# Mutating a nanobody against a fish interleukin

The target, an interleukin family protein from Clupeocephala: MFTTNLILGSLLLLVHCRSAVSRKVDCTERCCLFVENVPGKLKNLRVLFQDIKGYYEDNDDLESVLLDDGVFQNFKSRYGCHAVNDVLRFYRDTVLPAAMNDTLKNEQFKLSIDSIGQTFKTLMRDILACRNYFSCVEPFDIKNIVKSYNGMESKGMFKAMGELDVLFNYIEEYLASKRRRH

The starting nanobody, numbered sequentially along its chain: QVKLEESGGGSVQAGGSLRLSCAASGHTFDIYSMGWFRQVPGKEREGVARIYVEDGAIWYADSVRDRFTISQDNAKNTVYLQMNSLKLEDTAIYYCTLKEYTRGSKYPKARVWGQGTQVTVSS

Here is the predicted structure of the unmutated complex.
């Protein structure tokens, strides 16, 4: 990295030295960058959820769990990113619209739910664009989650919204397992 | 098995105070939240107050804000609900509840219910 890189380095720096380029930040390819940036996106999602979680947990008195360990096992299976994406799509197309309907007159909740939905749209796009990077090949069938959700009737929306932090944890663990080491 | 034991219910005149207690036993590792719901016969349960164990954040229903105070002991196994300025509409069965992680902080949270304690407010 000689004269050219030294000139650039001296202009801005810094000089902390490029020698300090972390292997984590030496990632220019789209899918590698996506995986490296996911912790930040999930942190923002958790902040948005913090604004609303009390309401959904207040209205969810069910003992059962929607996003159980089987959901996470599907993330770790050969369904992989298809399972992640189908759960995100279920939230985008069913859960978040139902929650938006429930809170039409609460502007702060609407903003948080809309922001979560926009982030899910972006995650779904990036996950599918990177399916070769994730090596996920098998289509996934969401029907069991949808059946459980519908069986909870009006409480289903509150349950699913209250489990958003579980979903974020499952996604983070999955995508962290795909982080390139070099 | 996690078990919840409630105490402190009873009858009081409007404007009075009661203090509810709920002690968790059996398994107290990885508790996510503890709190109180109440139920008037013929109505759905509604949340009253909740405390999130890790960061100490507290939530109250609007109907009880400024009148009820939730707190927990230093060991974080017991929660208390101080109910002041009680009104007739506060009459209900009060249920202690907690959510615990089933396998750790990243995994599903299971809810556990107490047996309920009657609070009756009379004029």
């Amino acid at each position: 990295m000689f004269t050219t890189n030294l000139i650039l380095g001296s202009l801005l720096l810094l000089v902390h030295c490029r020698s300090a380029v972390s292997r984590k930040v030496d990632c220019t390819e789209r899918c590698c960058l996506f995986v490296e940036n996911v912790p930040g996106k999930l942190k923002n999602l958790r902040v948005l959820f913090q604004d609303i979680k009390g309401y959904y947990e207040d209205n969810d008195d069910l003992e059962s769990v929607l996003l159980d360990d089987g959901v996470f096992q599907n993330f770790k299976s050969r369904y992989g990113c298809h399972a992640v994406n189908d759960v995100l799509r279920f939230y985008r197309d069913t859960v978040l619209p139902a929650a938006m309907n429930d809170t039409l007159k609460n502007e702060q909740f609407k903003l948080s739910i809309d922001s979560i939905g926009q982030t899910f749209k972006t995650l779904m796009r990036d996950i599918l664009a990177c399916r070769n990077y994730f090596s996920c090949v098998e289509p996934f069938d969401i029907k069991n989650i949808v059946k459980s959700y519908n069986g909870m009737e009006s409480k289903g929306m509150f349950k699913a919204m209250g489990e958003l932090d579980v979903l974020f944890n499952y996604i983070e663990e999955y995508l962290a397992s795909k982080r390139r080491r070099h | 098995q996690v078990k919840l034991e409630e105490s402190g219910g009873g009858s009081v005149q409007a404007g009075g105070s009661l203090r509810l207690s709920c002690a968790a036993s059996g398994h107290t590792f990885d508790i996510y939240s503890m709190g109180w719901f109440r139920q008037v016969p013929g109505k759905e349960r509604e949340g009253v107050a909740r405390i999130y164990v890790e960061d100490g954040a507290i939530w109250y229903a609007d109907s009880v804000r400024d009148r009820f105070t939730i707190s927990q002991d230093n060991a974080k196994n017991t929660v208390y609900l101080q109910m002041n300025s009680l009104k007739l509409e506060d009459t209900a069965i009060y249920y202690c509840t907690l959510k615990e992680y089933t396998r750790g902080s990243k995994y599903p949270k299971a809810r556990v219910w107490g047996q309920g304690t009657q609070v009756t407010v009379s004029s």

All structures here were computed, and the effects on binding are predictions that no experiment has tested.

Trial 1. Y52N and R111H replaced the binder's Tyr52 (CDR2), which lay against the target's Lys53 and Glu57 and hydrogen-bonded to the latter, and its Arg111 (CDR3), which bonded to the target backbone at Glu57 and Asp60. The pair underperformed the starting design in silico. It could not be placed reliably on the target, perhaps because the shorter side chains fell short of these partners.

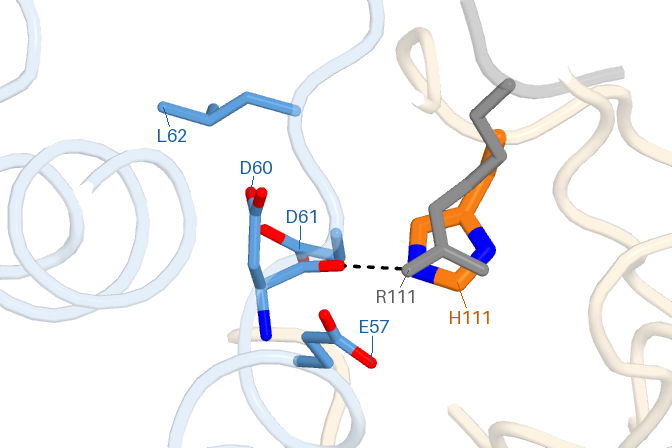
R111H near the target's Glu57, Asp60, Asp61 and Leu62, with the old side chain gray, the new one orange and target residues blue. These views use one predicted model apiece and draw its polar contacts as dashes; the text follows the consensus of the predictions, so the two can differ.

Trial 2. Y52D came with two CDR3 mutations, K99L and R103P. Lys99 only grazed the target's Glu57 and Asp60, and Arg103 had no lasting partner. The trio was predicted to diminish binding, and its position was uncertain. Adding one negative charge and removing two positive ones probably suited this acidic surface poorly.

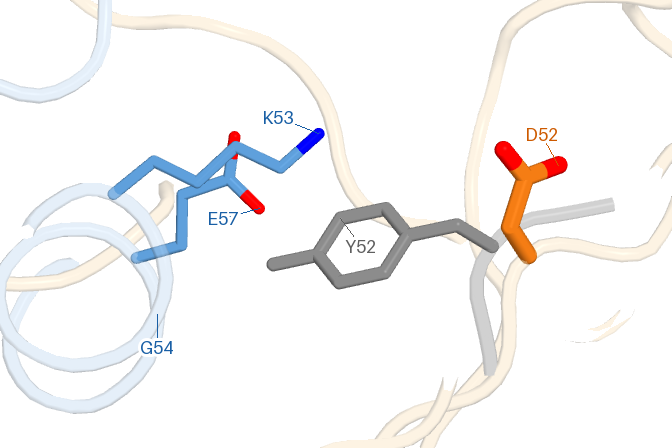
Y52D, overlaid on the earlier pose, near the target's Lys53, Gly54 and Glu57.

Trial 3. Y32H altered a CDR1 tyrosine that rested on and hydrogen-bonded to the target's Glu57, while K99Q and K106Q neutralized lysines with little or no contact. This variant underperformed in silico and found no convincing placement. Histidine's shorter reach or the lost charges could have been responsible.

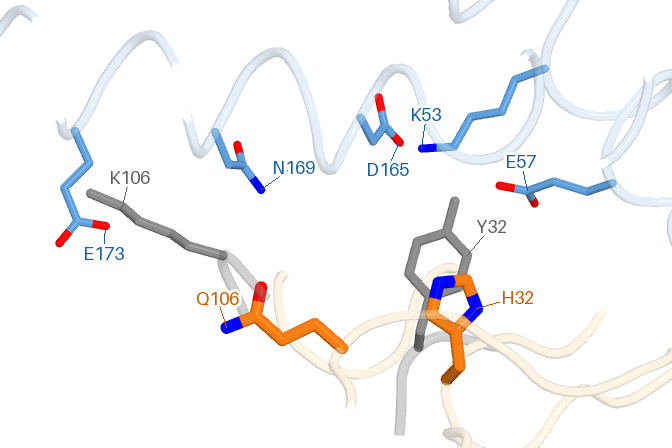
Y32H and K106Q with the target's Lys53, Glu57, Asp165, Asn169 and Glu173.

Trial 4. Y32V was combined with Y107F and P108R in CDR3. Tyr107 leaned on the target's Tyr170 and hydrogen-bonded to Glu173, while Pro108 sat against Asp68 and Tyr170. Predicted binding diminished, with no dependable pose. Both tyrosine hydroxyls were gone, a plausible cost, although the bulky arginine may also have interfered.

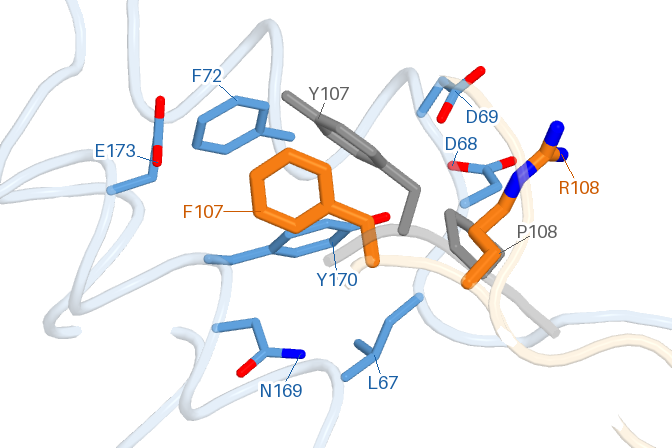
Y107F and P108R near the target's Asp68, Phe72, Tyr170 and Glu173.

Trial 5. Y107K and R111E changed the CDR3 residues that bonded to the target's Glu173 and to its backbone at Glu57 and Asp60. The result underperformed in silico, and its binding site was unresolved. Glutamate cannot donate arginine's hydrogen bonds and may have been repelled by the nearby acids.

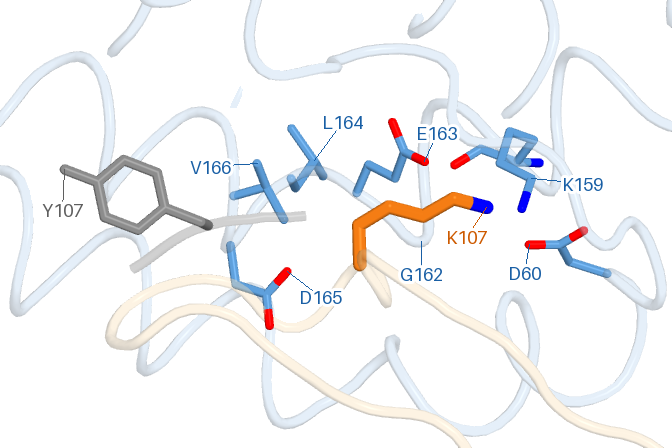
Y107K, overlaid on the earlier pose, with the target's Gly162, Glu163, Asp165 and Val166.

Trial 6. R103P replaced an unengaged arginine, and Y107G removed the ring that met the target's Tyr170. Together they were predicted to diminish binding. No trustworthy complex emerged, possibly because the ring mattered or because proline and glycine reshaped the loop.

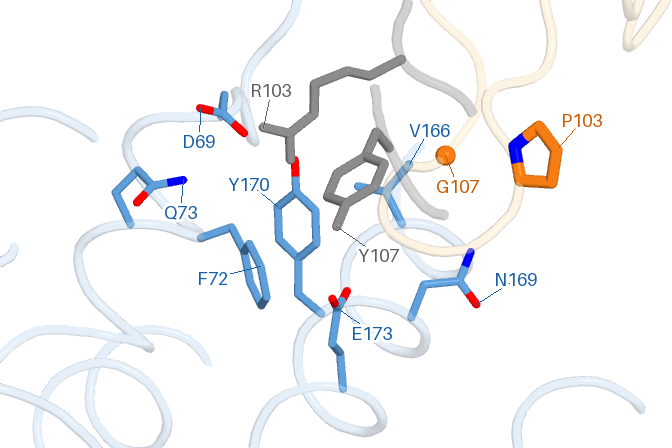
Y107G and R103P, overlaid on the earlier pose, near the target's Asp69, Phe72, Tyr170 and Glu173.

Trial 7. Y32N shortened the CDR1 side chain touching the target's Glu57, and K106Q changed a lysine with no regular partner. The variant underperformed in silico, again without a clear pose. Asparagine can form hydrogen bonds, but may have lacked the necessary length.

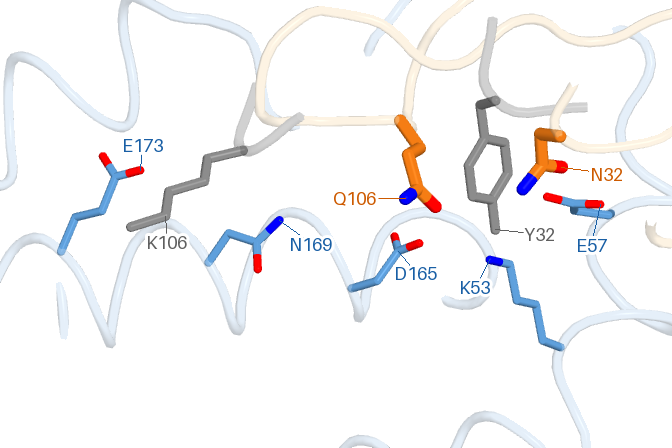
Y32N and K106Q with the target's Lys53, Glu57, Asn169 and Glu173.

Trial 8. K99R alone replaced the lysine that brushed the target's Glu57 and Asp60. It was predicted to diminish binding and left the placement in doubt. The charge was preserved, and such faint contacts did not explain the result.

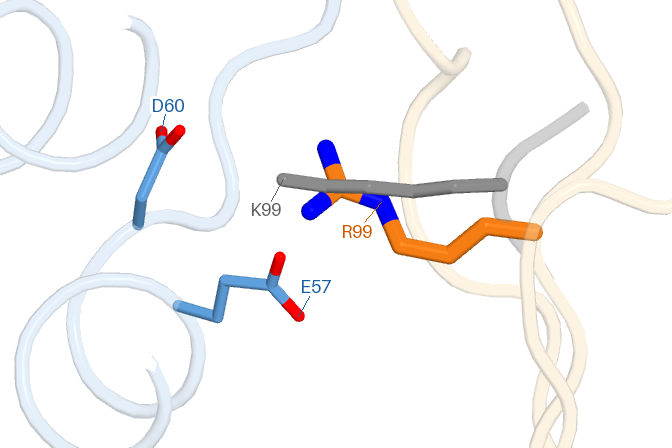
K99R near the target's Glu57 and Asp60.

Trial 9. Y32V and R111Y replaced two hydrogen-bond donors to the target's Glu57 region, while R103D reversed the charge of a free arginine. The combination underperformed in silico and had no credible pose. Lost bonds and a more negative CDR3 were both possible causes. The starting design remained the running best.

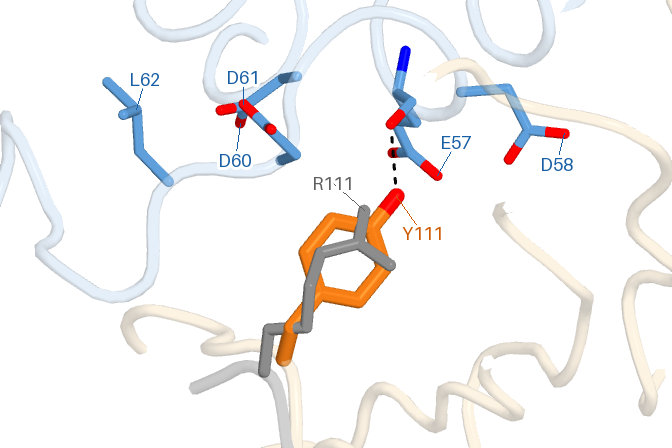
R111Y beside the target's Glu57, Asp58, Asp60, Asp61 and Leu62.

Trial 10. Y52R and W59M replaced two CDR2 aromatics, one against the target's Lys53 and Glu57, the other against Asp58. The pair was predicted to boost binding greatly and became the running best. Met59 still met Asp58, while Arg52 only skimmed Gln50 and Glu57. Elsewhere, the binder's Pro108 reached Val166, Arg111 reached Leu62, and framework Trp113 hydrogen-bonded to the Asp61 backbone. More flexible side chains may have let the whole nanobody seat better, though neither mutation was tested alone.

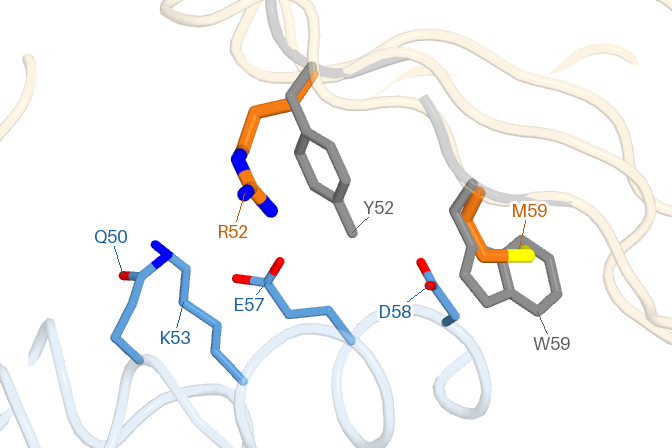
Y52R and W59M, with the old binder overlaid on the new pose, near the target's Gln50, Lys53, Glu57 and Asp58.

Trial 11. D30N changed a CDR1 residue with no consistent contact, and A110F enlarged a CDR3 alanine that just reached the target's Val65. This variant underperformed the running best by a wide margin in silico. Asn30 stayed unengaged and Phe110 pressed on Val65, but the binder lost contacts from Arg103 to Asp69, Lys106 to Asn169 and Pro108 to Val166. The rigid ring may have displaced CDR3.

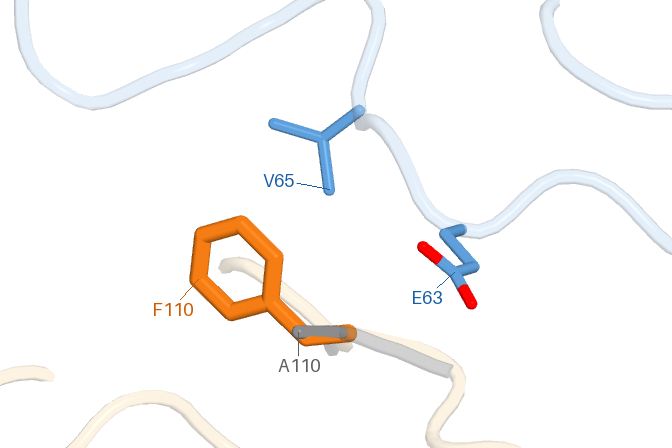
A110F beside the target's Glu63 and Val65.

Trial 12. P108A trimmed a proline that now rested on the target's Val65 and Val166. It outperformed the running best in silico and was carried forward. Ala108 made only light contact with Val65, Leu67, Val166 and Tyr170, but the binder's Tyr107 regained its hydrogen bond to Glu173. Removing the proline ring probably let the loop settle.

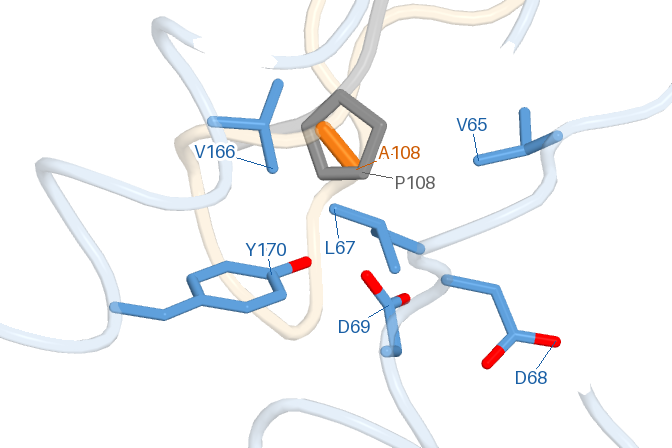
P108A among the target's Val65, Leu67, Val166 and Tyr170.

Trial 13. Y32V and Y107F were tried on this new background. Tyr32 hydrogen-bonded to the target's Lys53 and Glu57, while Tyr107 lay against Phe72, Asn169, Tyr170 and Glu173, bonding to the last. Predicted binding diminished sharply. Val32 lost its hold and Phe107 kept only Asn169, despite a new salt bridge from the binder's Lys109 to Glu57. At least one tyrosine seemed to be an important anchor.

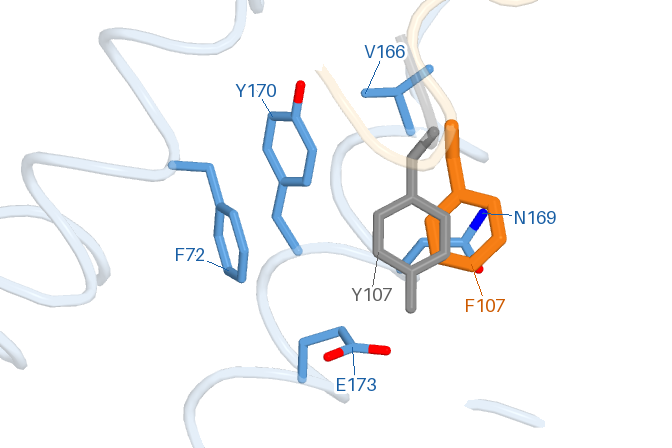
Y107F with the target's Phe72, Val166, Asn169, Tyr170 and Glu173.

Trial 14. R52L replaced an arginine lying close to the target's similarly charged Lys53. Predicted binding was essentially unchanged, so the running best kept Arg52. Leu52 had no persistent contact, suggesting that arginine was dispensable here, or that its benefits were offset by repulsion.

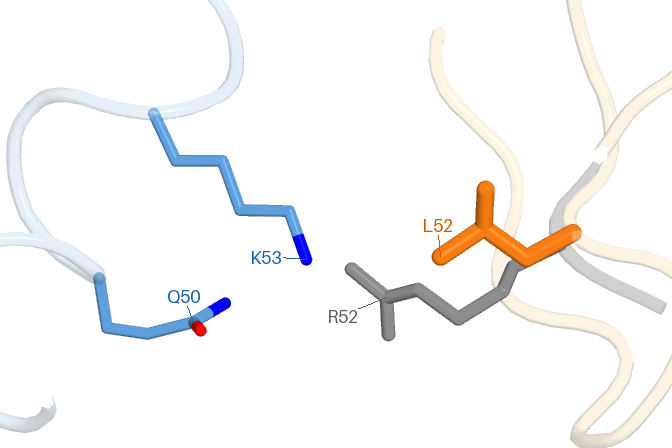
R52L near the target's Gln50 and Lys53.

Trial 15. S105N, K109R and A110R all fell in CDR3. Ser105 hydrogen-bonded to the target's Asp69 and Tyr170 and touched Phe72, Lys109 paired with Asp165, and Ala110 brushed Glu63 and Val65. The trio was predicted to boost binding and became the running best. Asn105 bonded to and rested on Asp69 and Tyr170, Arg109 bridged both Glu57 and Asp165, and Arg110 remained peripheral. The binder's Lys106 also gained a salt bridge to Glu173. Better charge pairing likely helped, though no single mutation could be credited.

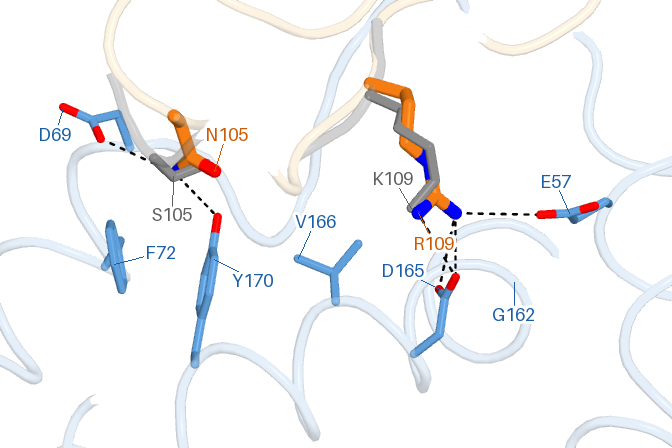
S105N and K109R with the target's Glu57, Asp69, Phe72, Asp165 and Tyr170.

Trial 16. M59T shortened the side chain touching the target's Asp58, and R109K reverted the arginine spanning Glu57 and Asp165. The pair underperformed in silico and was dropped. Thr59 lost contact, and Lys109 merely grazed Val65, Asp165 and Val166. The binder's Arg50 gained a salt bridge to Glu57 while Arg52 lost one. Reduced reach at either mutated position could have accounted for the decline.

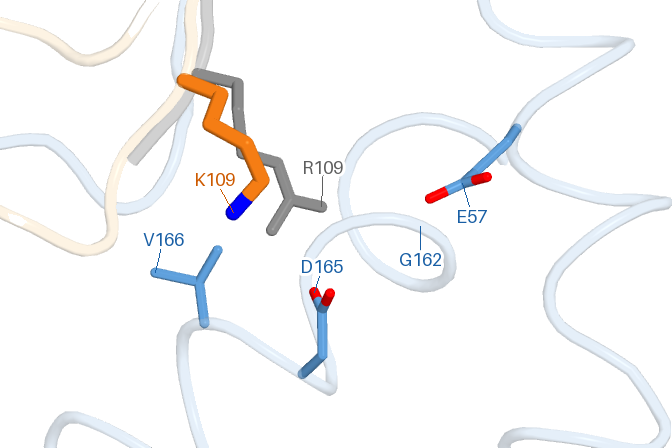
R109K near the target's Glu57, Gly162, Asp165 and Val166.

The best design overall came from trial 15 and carried Y52R, W59M, S105N, P108A, K109R and A110R. It far outperformed the starting nanobody in silico, with a confidently modelled interface.

Its sequence: QVKLEESGGGSVQAGGSLRLSCAASGHTFDIYSMGWFRQVPGKEREGVARIRVEDGAIMYADSVRDRFTISQDNAKNTVYLQMNSLKLEDTAIYYCTLKEYTRGNKYARRRVWGQGTQVTVSS

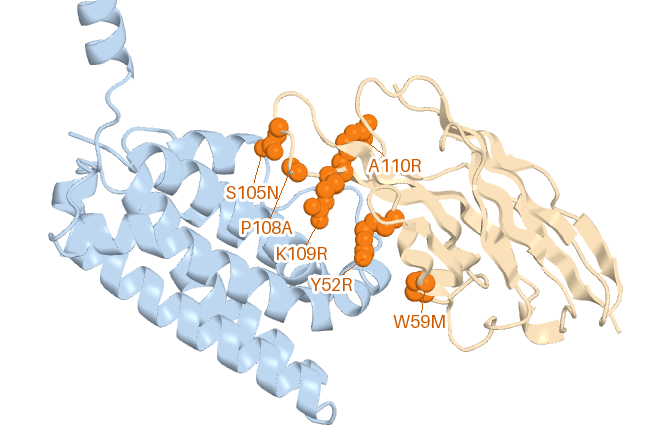
The final complex, with the target pale blue, the binder pale orange and side chains that differ from the start shown as orange spheres.

The predictions favored a binder that met this target's acidic helices with long, positive side chains. In the final model, the binder's Arg109 spanned Glu57 and Asp165, Arg50 paired with Asp58, and Lys106 paired with Glu173. Tyrosines at binder positions 32 and 107 supplied both packing and hydrogen bonds, the first at Lys53 and Glu57, the second around Tyr170 and Glu173. A small polar residue at 105 suited Asp69 and Tyr170. The target's loop from Asp60 to Glu63 was held by the binder's Arg111, Trp113 and Phe37, while framework Glu44 paired with the target's Lys155.

The models also preferred alanine to proline at binder position 108 and accommodated a flexible methionine at 59, while 52 accepted arginine or leucine about equally. They argued against replacing Tyr32, Tyr107 or Arg111, making the interface more negative, or putting a bulky ring at 110, although those warnings all came from combined mutations. Lys99 was also best left alone, since even arginine there was predicted to diminish binding.